# Side-chain changes in a minibinder against a DUF4082 domain-containing protein

The starting design was a largely helical minibinder of 67 residues, modelled against a DUF4082 domain-containing protein from Ferruginibacter, possibly a single domain of it. All structures and effects on binding described here were computed, and none was measured in a laboratory.

Target sequence: MKKIALSVTAALLLTSFFSCKKETGKPPAVIPVQQGAVEQLIKEADPTAASDGQTYELGVAFKSAVKGNIQTLKLHLPQSGEYRVTLWKVTDQSIIAGNQLACTHADGWKDSLVVNIPIDANTPYILSVNTKVFYYFNGSSTTFPFTKGDITLTGYAGKISREQLFPDLPLSQTPAGFVDFTFQPMQ

Starting binder: MDEEFEIPEGMTPRQALSYARILAVLAGVPIEDVREVAEAFKKGDPSFRRRLRRLFRLIRRFRRRRR

The two are predicted to dock like this:
Amino acid sequence: MKKIALSVTAALLLTSFFSCKKETGKPPAVIPVQQGAVEQLIKEADPTAASDGQTYELGVAFKSAVKGNIQTLKLHLPQSGEYRVTLWKVTDQSIIAGNQLACTHADGWKDSLVVNIPIDANTPYILSVNTKVFYYFNGSSTTFPFTKGDITLTGYAGKISREQLFPDLPLSQTPAGFVDFTFQPMQ
Amino acid sequence: MDEEFEIPEGMTPRQALSYARILAVLAGVPIEDVREVAEAFKKGDPSFRRRLRRLFRLIRRFRRRRR
Repeated sequence: MKKIALSVTAALLLTSFFSCKKETGKPPAVIPVQQGAVEQLIKEADPTAASDGQTYELGVAFKSAVKGNIQTLKLHLPQSGEYRVTLWKVTDQSIIAGNQLACTHADGWKDSLVVNIPIDANTPYILSVNTKVFYYFNGSSTTFPFTKGDITLTGYAGKISREQLFPDLPLSQTPAGFVDFTFQPMQ
Repeated sequence: MDEEFEIPEGMTPRQALSYARILAVLAGVPIEDVREVAEAFKKGDPSFRRRLRRLFRLIRRFRRRRR
């Protein structure tokens, strides 16, 4: 009876030792922040400014291969001001986060807001900006899906609205209203 | 007629077509009307500017009808 119990205990200890040996004693690595995929998507064309007097909710649909956090929000708009930026969960059109973000210069991507917004893996989101004046892509073909790091952009979407309403109309191959984000995968 | 729509200042024909595509989708203009203008541009058809102006008028009409 006692000899059988000792054999089981020894086997469990050996398993524990193998598990411990896999830890090298490294401090937790700083996971690099991934730079914006929208900026990469639109890099080759000069943006064109547009306005028709209507207010639009304009945004990019995306998903991440892994769980992580949106670390910063960025804008590229032709007019300085404060803009509402909204993160939506596509499946139920719910608001995950809403932020006001300053745009201080029209020459792109100079403004950022540090946030810490958790997102799930393989979950569709839209990040949108509410604006009257926006940039759009100058007629080049845009191929979706577009992947940079763990982020895959799946298309653009929009809506005519002053209110915070889900942008449910696909813009297909014409990116418009440039908002971007940086992403840090979860450890 | 108050104002004939012109291509917005500083836009090339390609830029104006891309802009019209965005507005047409948001206004709910039928995709066929958009494709017709895009084909005229692709072929270098001299009717392109006339078709583009018509498309912007359609966009305005469709926007007035949306709720």

The binder laid its second helix across several target strands and their neighbouring loops. At one end, binder M11 and Q15 sat against target T48 and Y136. Along the helix, binder S18, Y19 and I22 gathered around the same Y136, while V25 and L26 reached target L171, with L26 extending into a largely hydrophobic patch beside it. From the fourth helix, binder R63 formed a salt bridge with target D52.

Each variant was compared with its parent, the best design up to that point. Mutations always refer to the binder.

## 1. M11I/Y19W/R21N

The M11I/Y19W/R21N variant came out behind in the prediction. In the parent, M11 lay against target T48 and Y136, Y19 packed on target A50 and Y136 while hydrogen bonding to the backbone of S51 and D52, and R21 only grazed target T174. The variant could not be placed reliably. Tryptophan may have been too large for the site, but the three mutations could not be separated, and none was kept.

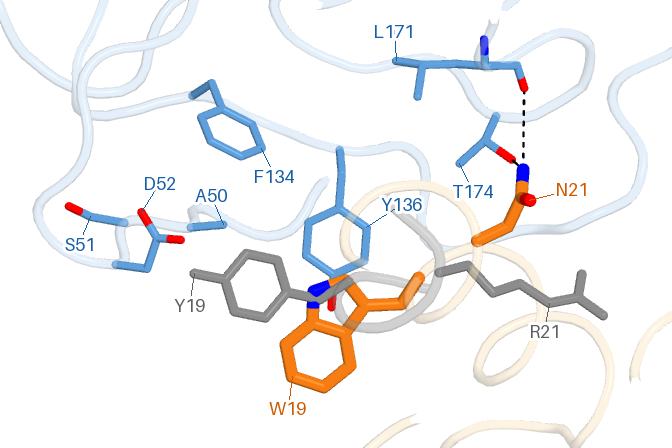
Y19W and R21N near target A50, Y136 and T174, with old side chains in gray, new ones in orange and target residues in blue. Here and below, any dashes link polar atoms that lie close in one sampled model; the text counts only contacts that most of the models share.

## 2. I22V

With I22V, the design ranked worse and was set aside. Binder I22 had rested on target Y136, L171 and T174, whereas the valine variant had no dependable binding position. Valine keeps the branching of isoleucine but is one carbon shorter, so it probably filled the space between these residues less well.

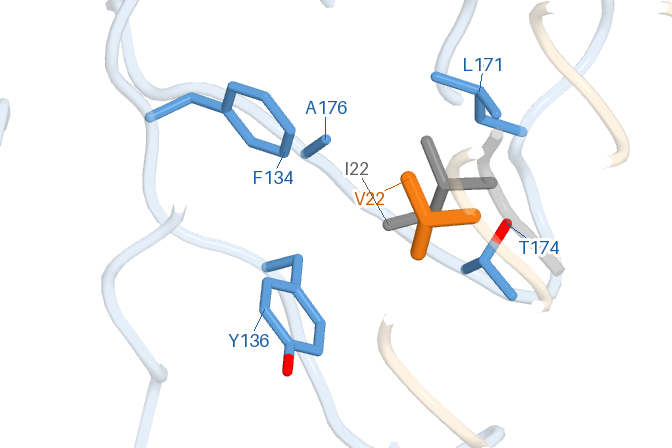
I22V beside target F134, Y136, L171 and T174.

## 3. T12H/Y19V/L26K

Predicted affinity fell with T12H/Y19V/L26K, and the parent was retained. Binder T12, in a loop, had made no lasting contact. Y19V removed the ring lying on target A50 and Y136, and L26K brought a charge to the patch formed by target Y56, G158, K159, I160, L169 and L171. Either could plausibly account for the loss, but the model offered no trustworthy arrangement to examine.

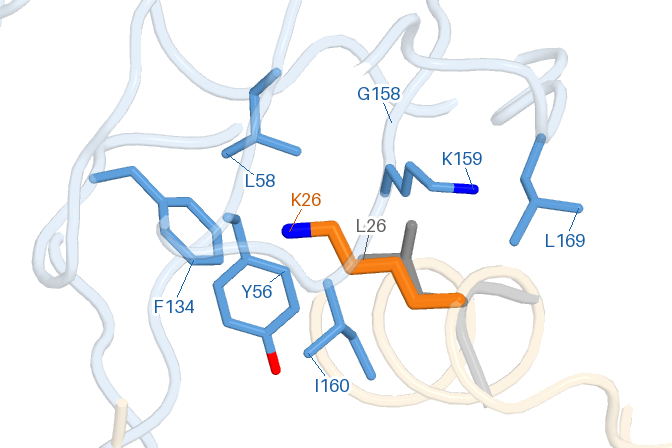
L26K near target Y56, I160 and L169, with the variant laid onto the earlier design's pose.

## 4. Q15A/R21Q/L26E

Q15A/R21Q/L26E was predicted to bind worse and was dropped. Alanine could not reproduce the side-chain hydrogen bond from binder Q15 to target T48, and glutamate replaced the leucine in the hydrophobic patch, where shedding water from a charge would be costly. R21 had been marginal to the interface. The variant's placement was uncertain, and the effect could not be assigned to one mutation.

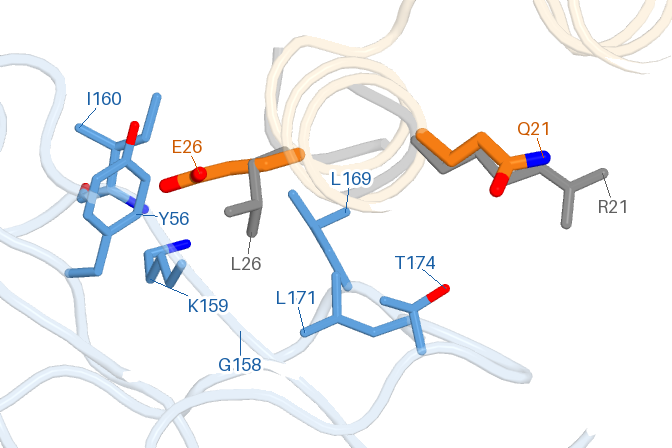
L26E and R21Q near target Y56, I160, L171 and T174, with the variant superimposed on the earlier design's pose.

## 5. M11F/Q15F/R63Y

The modelled interaction got weaker with M11F/Q15F/R63Y, so the starting design remained the parent. Two phenylalanines replaced flexible residues beside target T48 and Y136, removing the glutamine's hydrogen-bonding amide. Tyrosine replaced an arginine that had paired with target D52 and leaned on Q54. No reliable complex emerged; crowding and lost polar contacts were both possible causes.

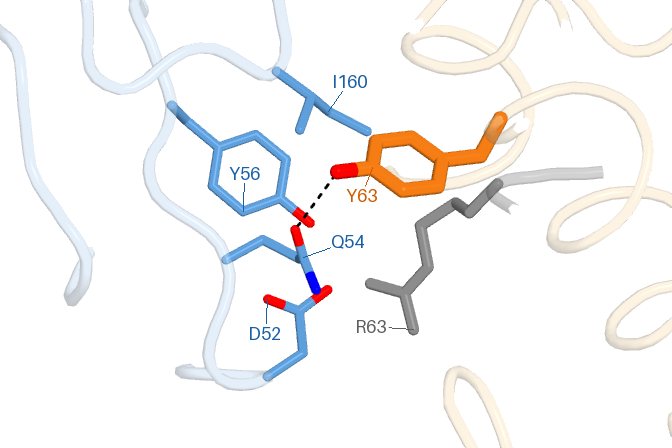
R63Y beside target D52, Q54, Y56 and I160.

## 6. Y19F

Y19F came out far ahead in the prediction and became the new parent. The tyrosine had packed on target A50 and Y136 and hydrogen bonded to the backbone of S51 and D52. Phenylalanine gave up that bonding, kept the packing, and also lay against target S51, D52 and F134. Elsewhere, binder L26 lost contact with target K159.

The residues differ only by a hydroxyl, whose removal probably let the ring settle better among the target's aromatic side chains. A hydrogen bond in a model need not be a net gain, since the groups involved must first give up their bonds to water.

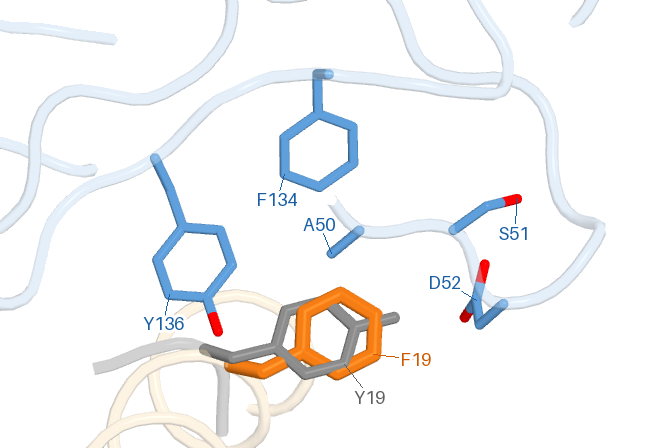
Y19F among target A50, S51, D52, F134 and Y136.

## 7. L23H

Predicted affinity fell sharply with L23H, which was not retained. Binder L23, one helical turn beyond F19, had packed against target D52, and with histidine the binder had no well-defined position. Although a neighbouring aspartate might seem to invite a polar partner, the result suggested that leucine's shape and nonpolar surface mattered more.

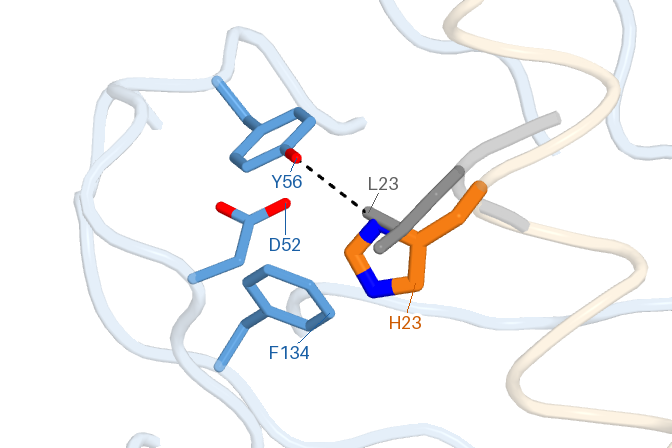
L23H near target D52, Y56 and F134.

## 8. K42E/F56M/R63I

The K42E/F56M/R63I variant ranked worse and was discarded. Binder positions 42 and 56, in the third and fourth helices, had no persistent target contact before or after. I63 kept the arginine's packing on target Q54 and I160 but lost the salt bridge to D52, and binder R14 lost contact with target N138. The missing salt bridge was the most visible change, yet the other two mutations could have acted through the binder's own fold or charge.

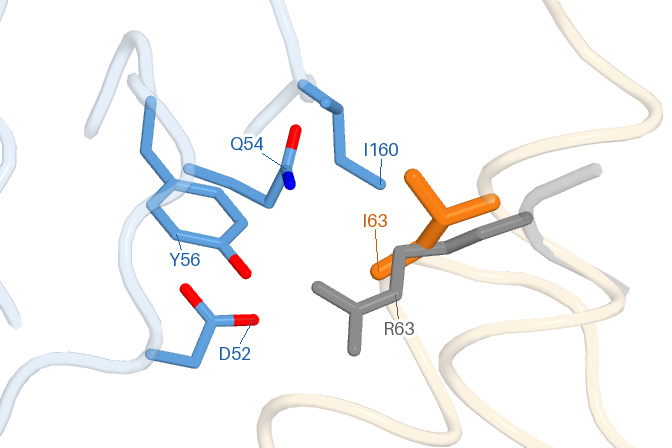
R63I beside target D52, Q54 and I160.

## 9. R63K

R63K left predicted affinity essentially unchanged, and the parent stayed. Lysine preserved both the salt bridge to target D52 and the packing on Q54 and I160, although binder L26 no longer touched I160. Both side chains carry a positive charge on a long, flexible stem, which probably made them interchangeable here.

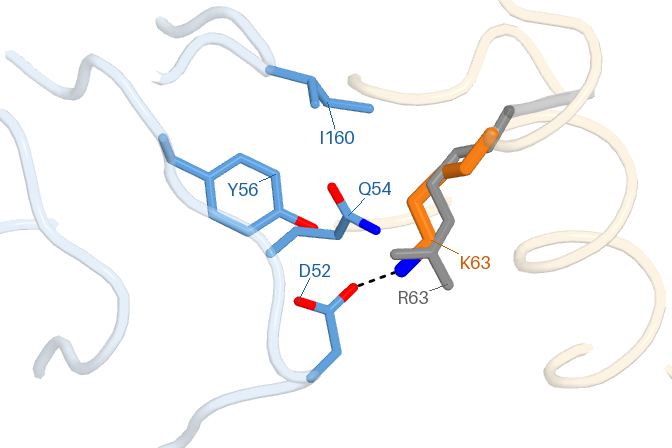
R63K next to target D52, Q54 and I160.

## 10. L26F

The L26F variant was predicted to bind far worse and was rejected. Binder L26 had fitted against target Y56, G158, I160 and L171, but the model could not dock the phenylalanine variant with confidence. Hydrophobicity alone was apparently insufficient: a broad, flat ring may not fit where a branched leucine does.

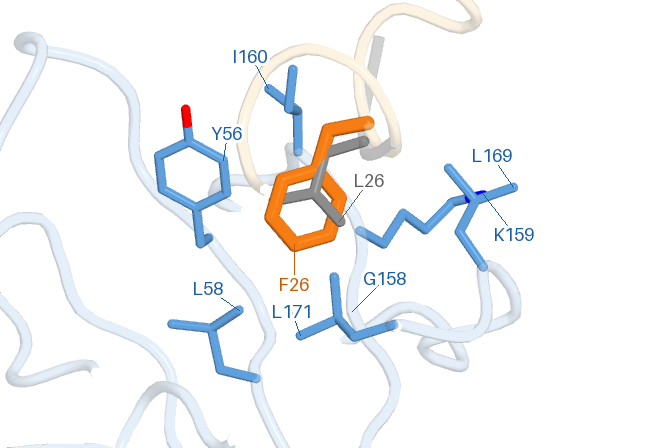
L26F facing target Y56, G158, I160 and L171.

## 11. R14H/Q15L/I22Y

R14H/Q15L/I22Y fell far behind in the prediction and went no further. In the parent, R14 lay against target N138, Q15 hydrogen bonded to target T48, and I22 packed on target Y136 and T174. Leucine removed the polar amide at position 15, and tyrosine added considerable bulk at 22. Both were plausible liabilities, but neither was isolated, and the variant's placement was unreliable.

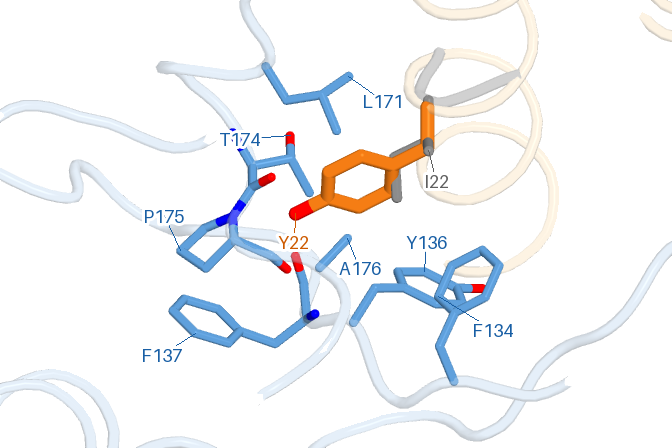
I22Y near target Y136, L171 and T174, with the variant overlaid on the earlier design's pose.

## 12. S18T

Predicted affinity rose with S18T, which joined Y19F in the parent. The serine had touched target Y136 and N138 and hydrogen bonded to the latter, whereas threonine retained only the packing on Y136. The contacts therefore did not explain the gain. Threonine's extra methyl group may have made a closer fit against the aromatic ring.

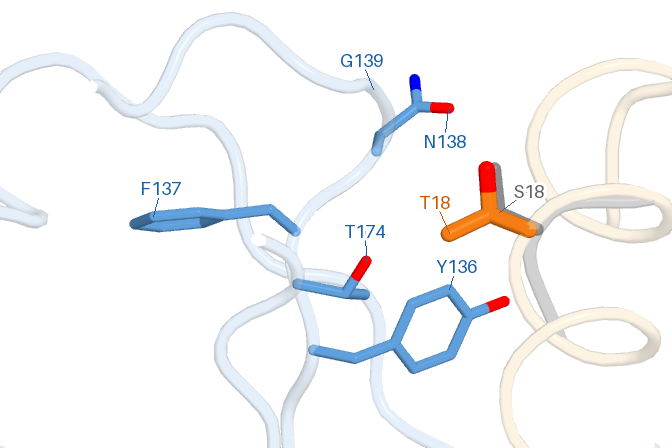
S18T beside target Y136 and N138.

## 13. L26H

L26H ranked far worse, leaving the parent in place. The leucine had contacted target Y56, G158, I160, L169 and L171; with histidine, no dependable pose was found. Histidine combines a flat ring with polar nitrogens. Together with L26F and the variants containing lysine or glutamate here, this suggested a site suited to an aliphatic side chain of about leucine's size.

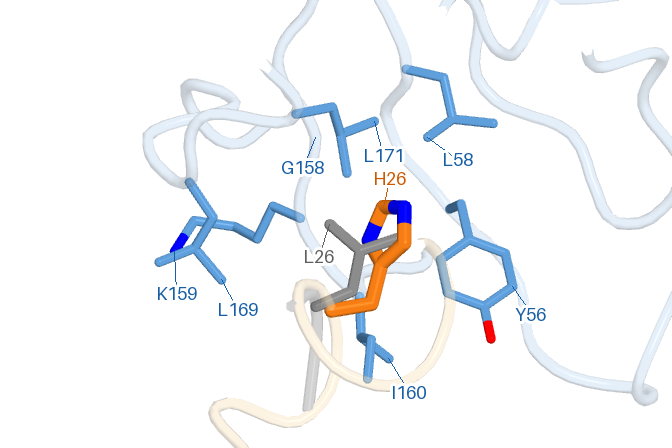
L26H near target Y56, I160, L169 and L171, with the variant placed on the earlier design's pose.

## 14. F19Q

The modelled interaction got much weaker with F19Q, and phenylalanine was kept. Its ring had packed on target A50, S51, F134 and Y136, while the glutamine variant could not be positioned reliably. A flexible amide probably could not replace that flat, nonpolar surface. The results for tyrosine, and for the combinations containing tryptophan or valine, were also consistent with a preference for a plain phenyl ring.

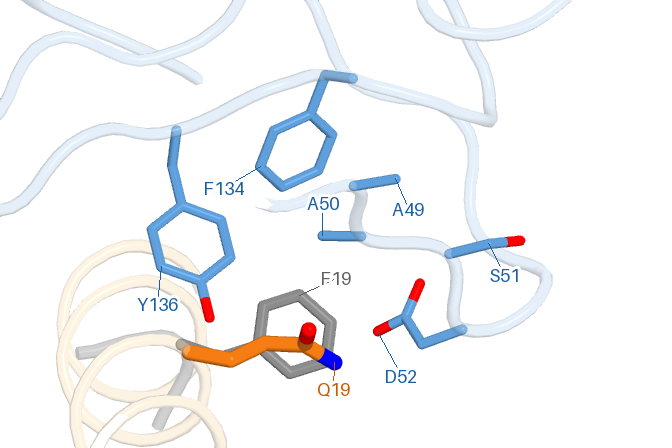
F19Q among target A50, S51, F134 and Y136.

## 15. P8V/R63I/R67Q

The P8V/R63I/R67Q variant was predicted to bind better, and all three mutations were carried forward. Binder position 8, in a loop, had no stable target contact with either residue. I63 still packed on target Q54 but lost the arginine's salt bridge to D52 and its contact with I160. At the C-terminus, R67 had only brushed target Q54, whereas Q67 hydrogen bonded to it. Binder I22 also gained packing on target F134.

The new pairing of amides may have helped, but no mutation could be credited alone. Since R63I had also appeared in variant 8, its own effect remained unresolved, although the salt bridge was evidently dispensable in this combination.

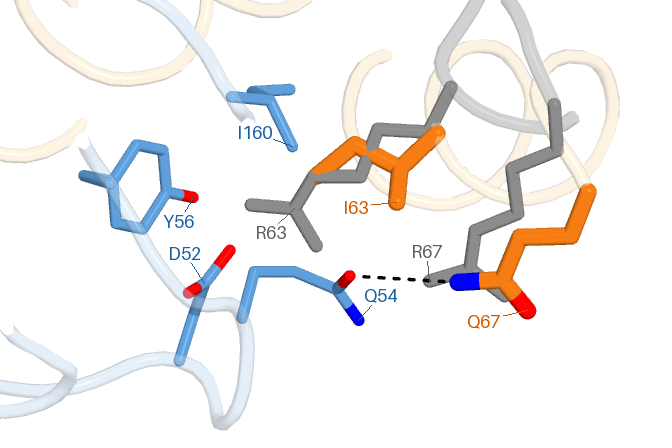
R63I and R67Q near target D52, Q54 and I160.

## 16. R14L

R14L ranked about level with the parent and was not adopted. Arginine and leucine alike made only glancing contact with target N138, and binder M11 lost its packing on target Y136. That a charged residue could be exchanged for a hydrophobic one with so little effect suggested that position 14 was peripheral.

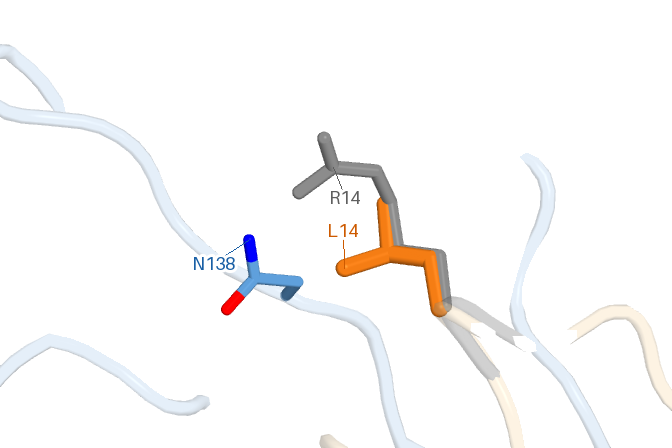
R14L near target N138.

## 17. V25T/F41Y/R66M

The prediction hardly moved with V25T/F41Y/R66M, so the parent was unchanged. T25, similar in shape to valine, kept the packing on target L171. Binder position 41 remained without steady contact. M66 packed on target I160, which the arginine had scarcely reached, and binder M11 gained contact with target A50. The added contacts brought no net predicted benefit, though opposing effects could have cancelled.

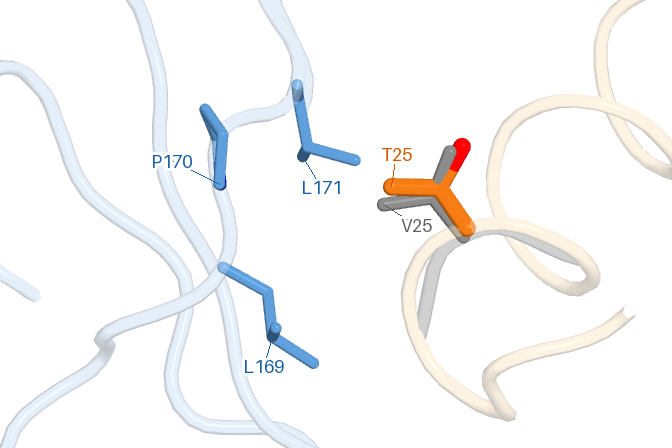
V25T beside target L169, P170 and L171.

## 18. Q15V

With Q15V, predicted affinity fell steeply, and glutamine was retained. Valine still packed on target T48 and kept the backbone hydrogen bond to Y136, but the side-chain hydrogen bond to T48 was gone. Binder M11 also lost contact with target Y136, and I22 with target L171. The amide probably helped to seat the whole helix, which would fit the poorer results of the combinations containing alanine, phenylalanine or leucine here. Valine's low helix propensity may have added to the cost.

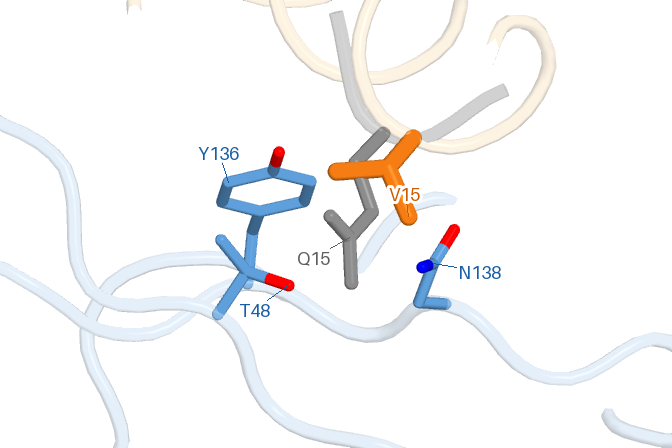
Q15V next to target T48, Y136 and N138.

## The final design and the target's preferences

The best design was variant 15, which differed from the start by P8V/S18T/Y19F/R63I/R67Q. It ranked far better than the starting design, and its interface was predicted with confidence.

Final binder: MDEEFEIVEGMTPRQALTFARILAVLAGVPIEDVREVAEAFKKGDPSFRRRLRRLFRLIRRFIRRRQ

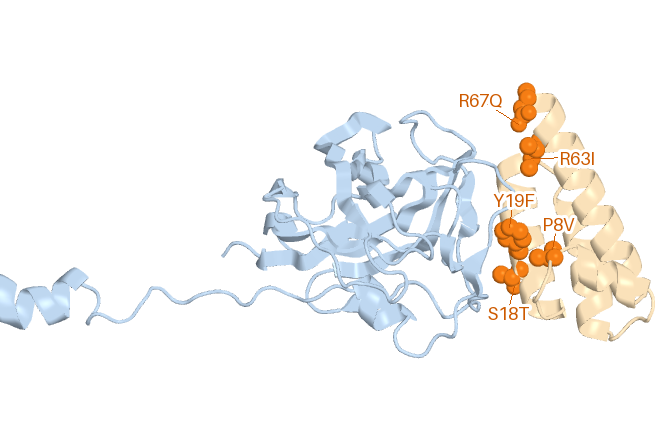
The whole final complex, with the target in pale blue, the binder in pale orange and side chains that differ from the start as orange spheres.

The predictions favored a closely fitted, mostly nonpolar face on the binder's second helix. They favored phenylalanine at 19 against target A50, F134 and Y136, isoleucine at 22 among target F134, Y136, L171 and T174, leucine at 23 against target D52 and Y56, and leucine at 26 in the patch around target Y56, I160 and L171. At one end, they favored threonine at 18 on target Y136 and glutamine at 15 hydrogen bonding to target T48, with M11 packed alongside.

The margins appeared more permissive. Binder position 14 accepted leucine, 25 accepted threonine within a combination, and 63 accepted lysine. The pair I63 and Q67 against target Q54 was favored only as part of a joint change. The predictions argued against losing the amide at 15, placing polar groups at 19, shortening the side chain at 22, introducing histidine at 23, and putting rings, or probably charges, at 26.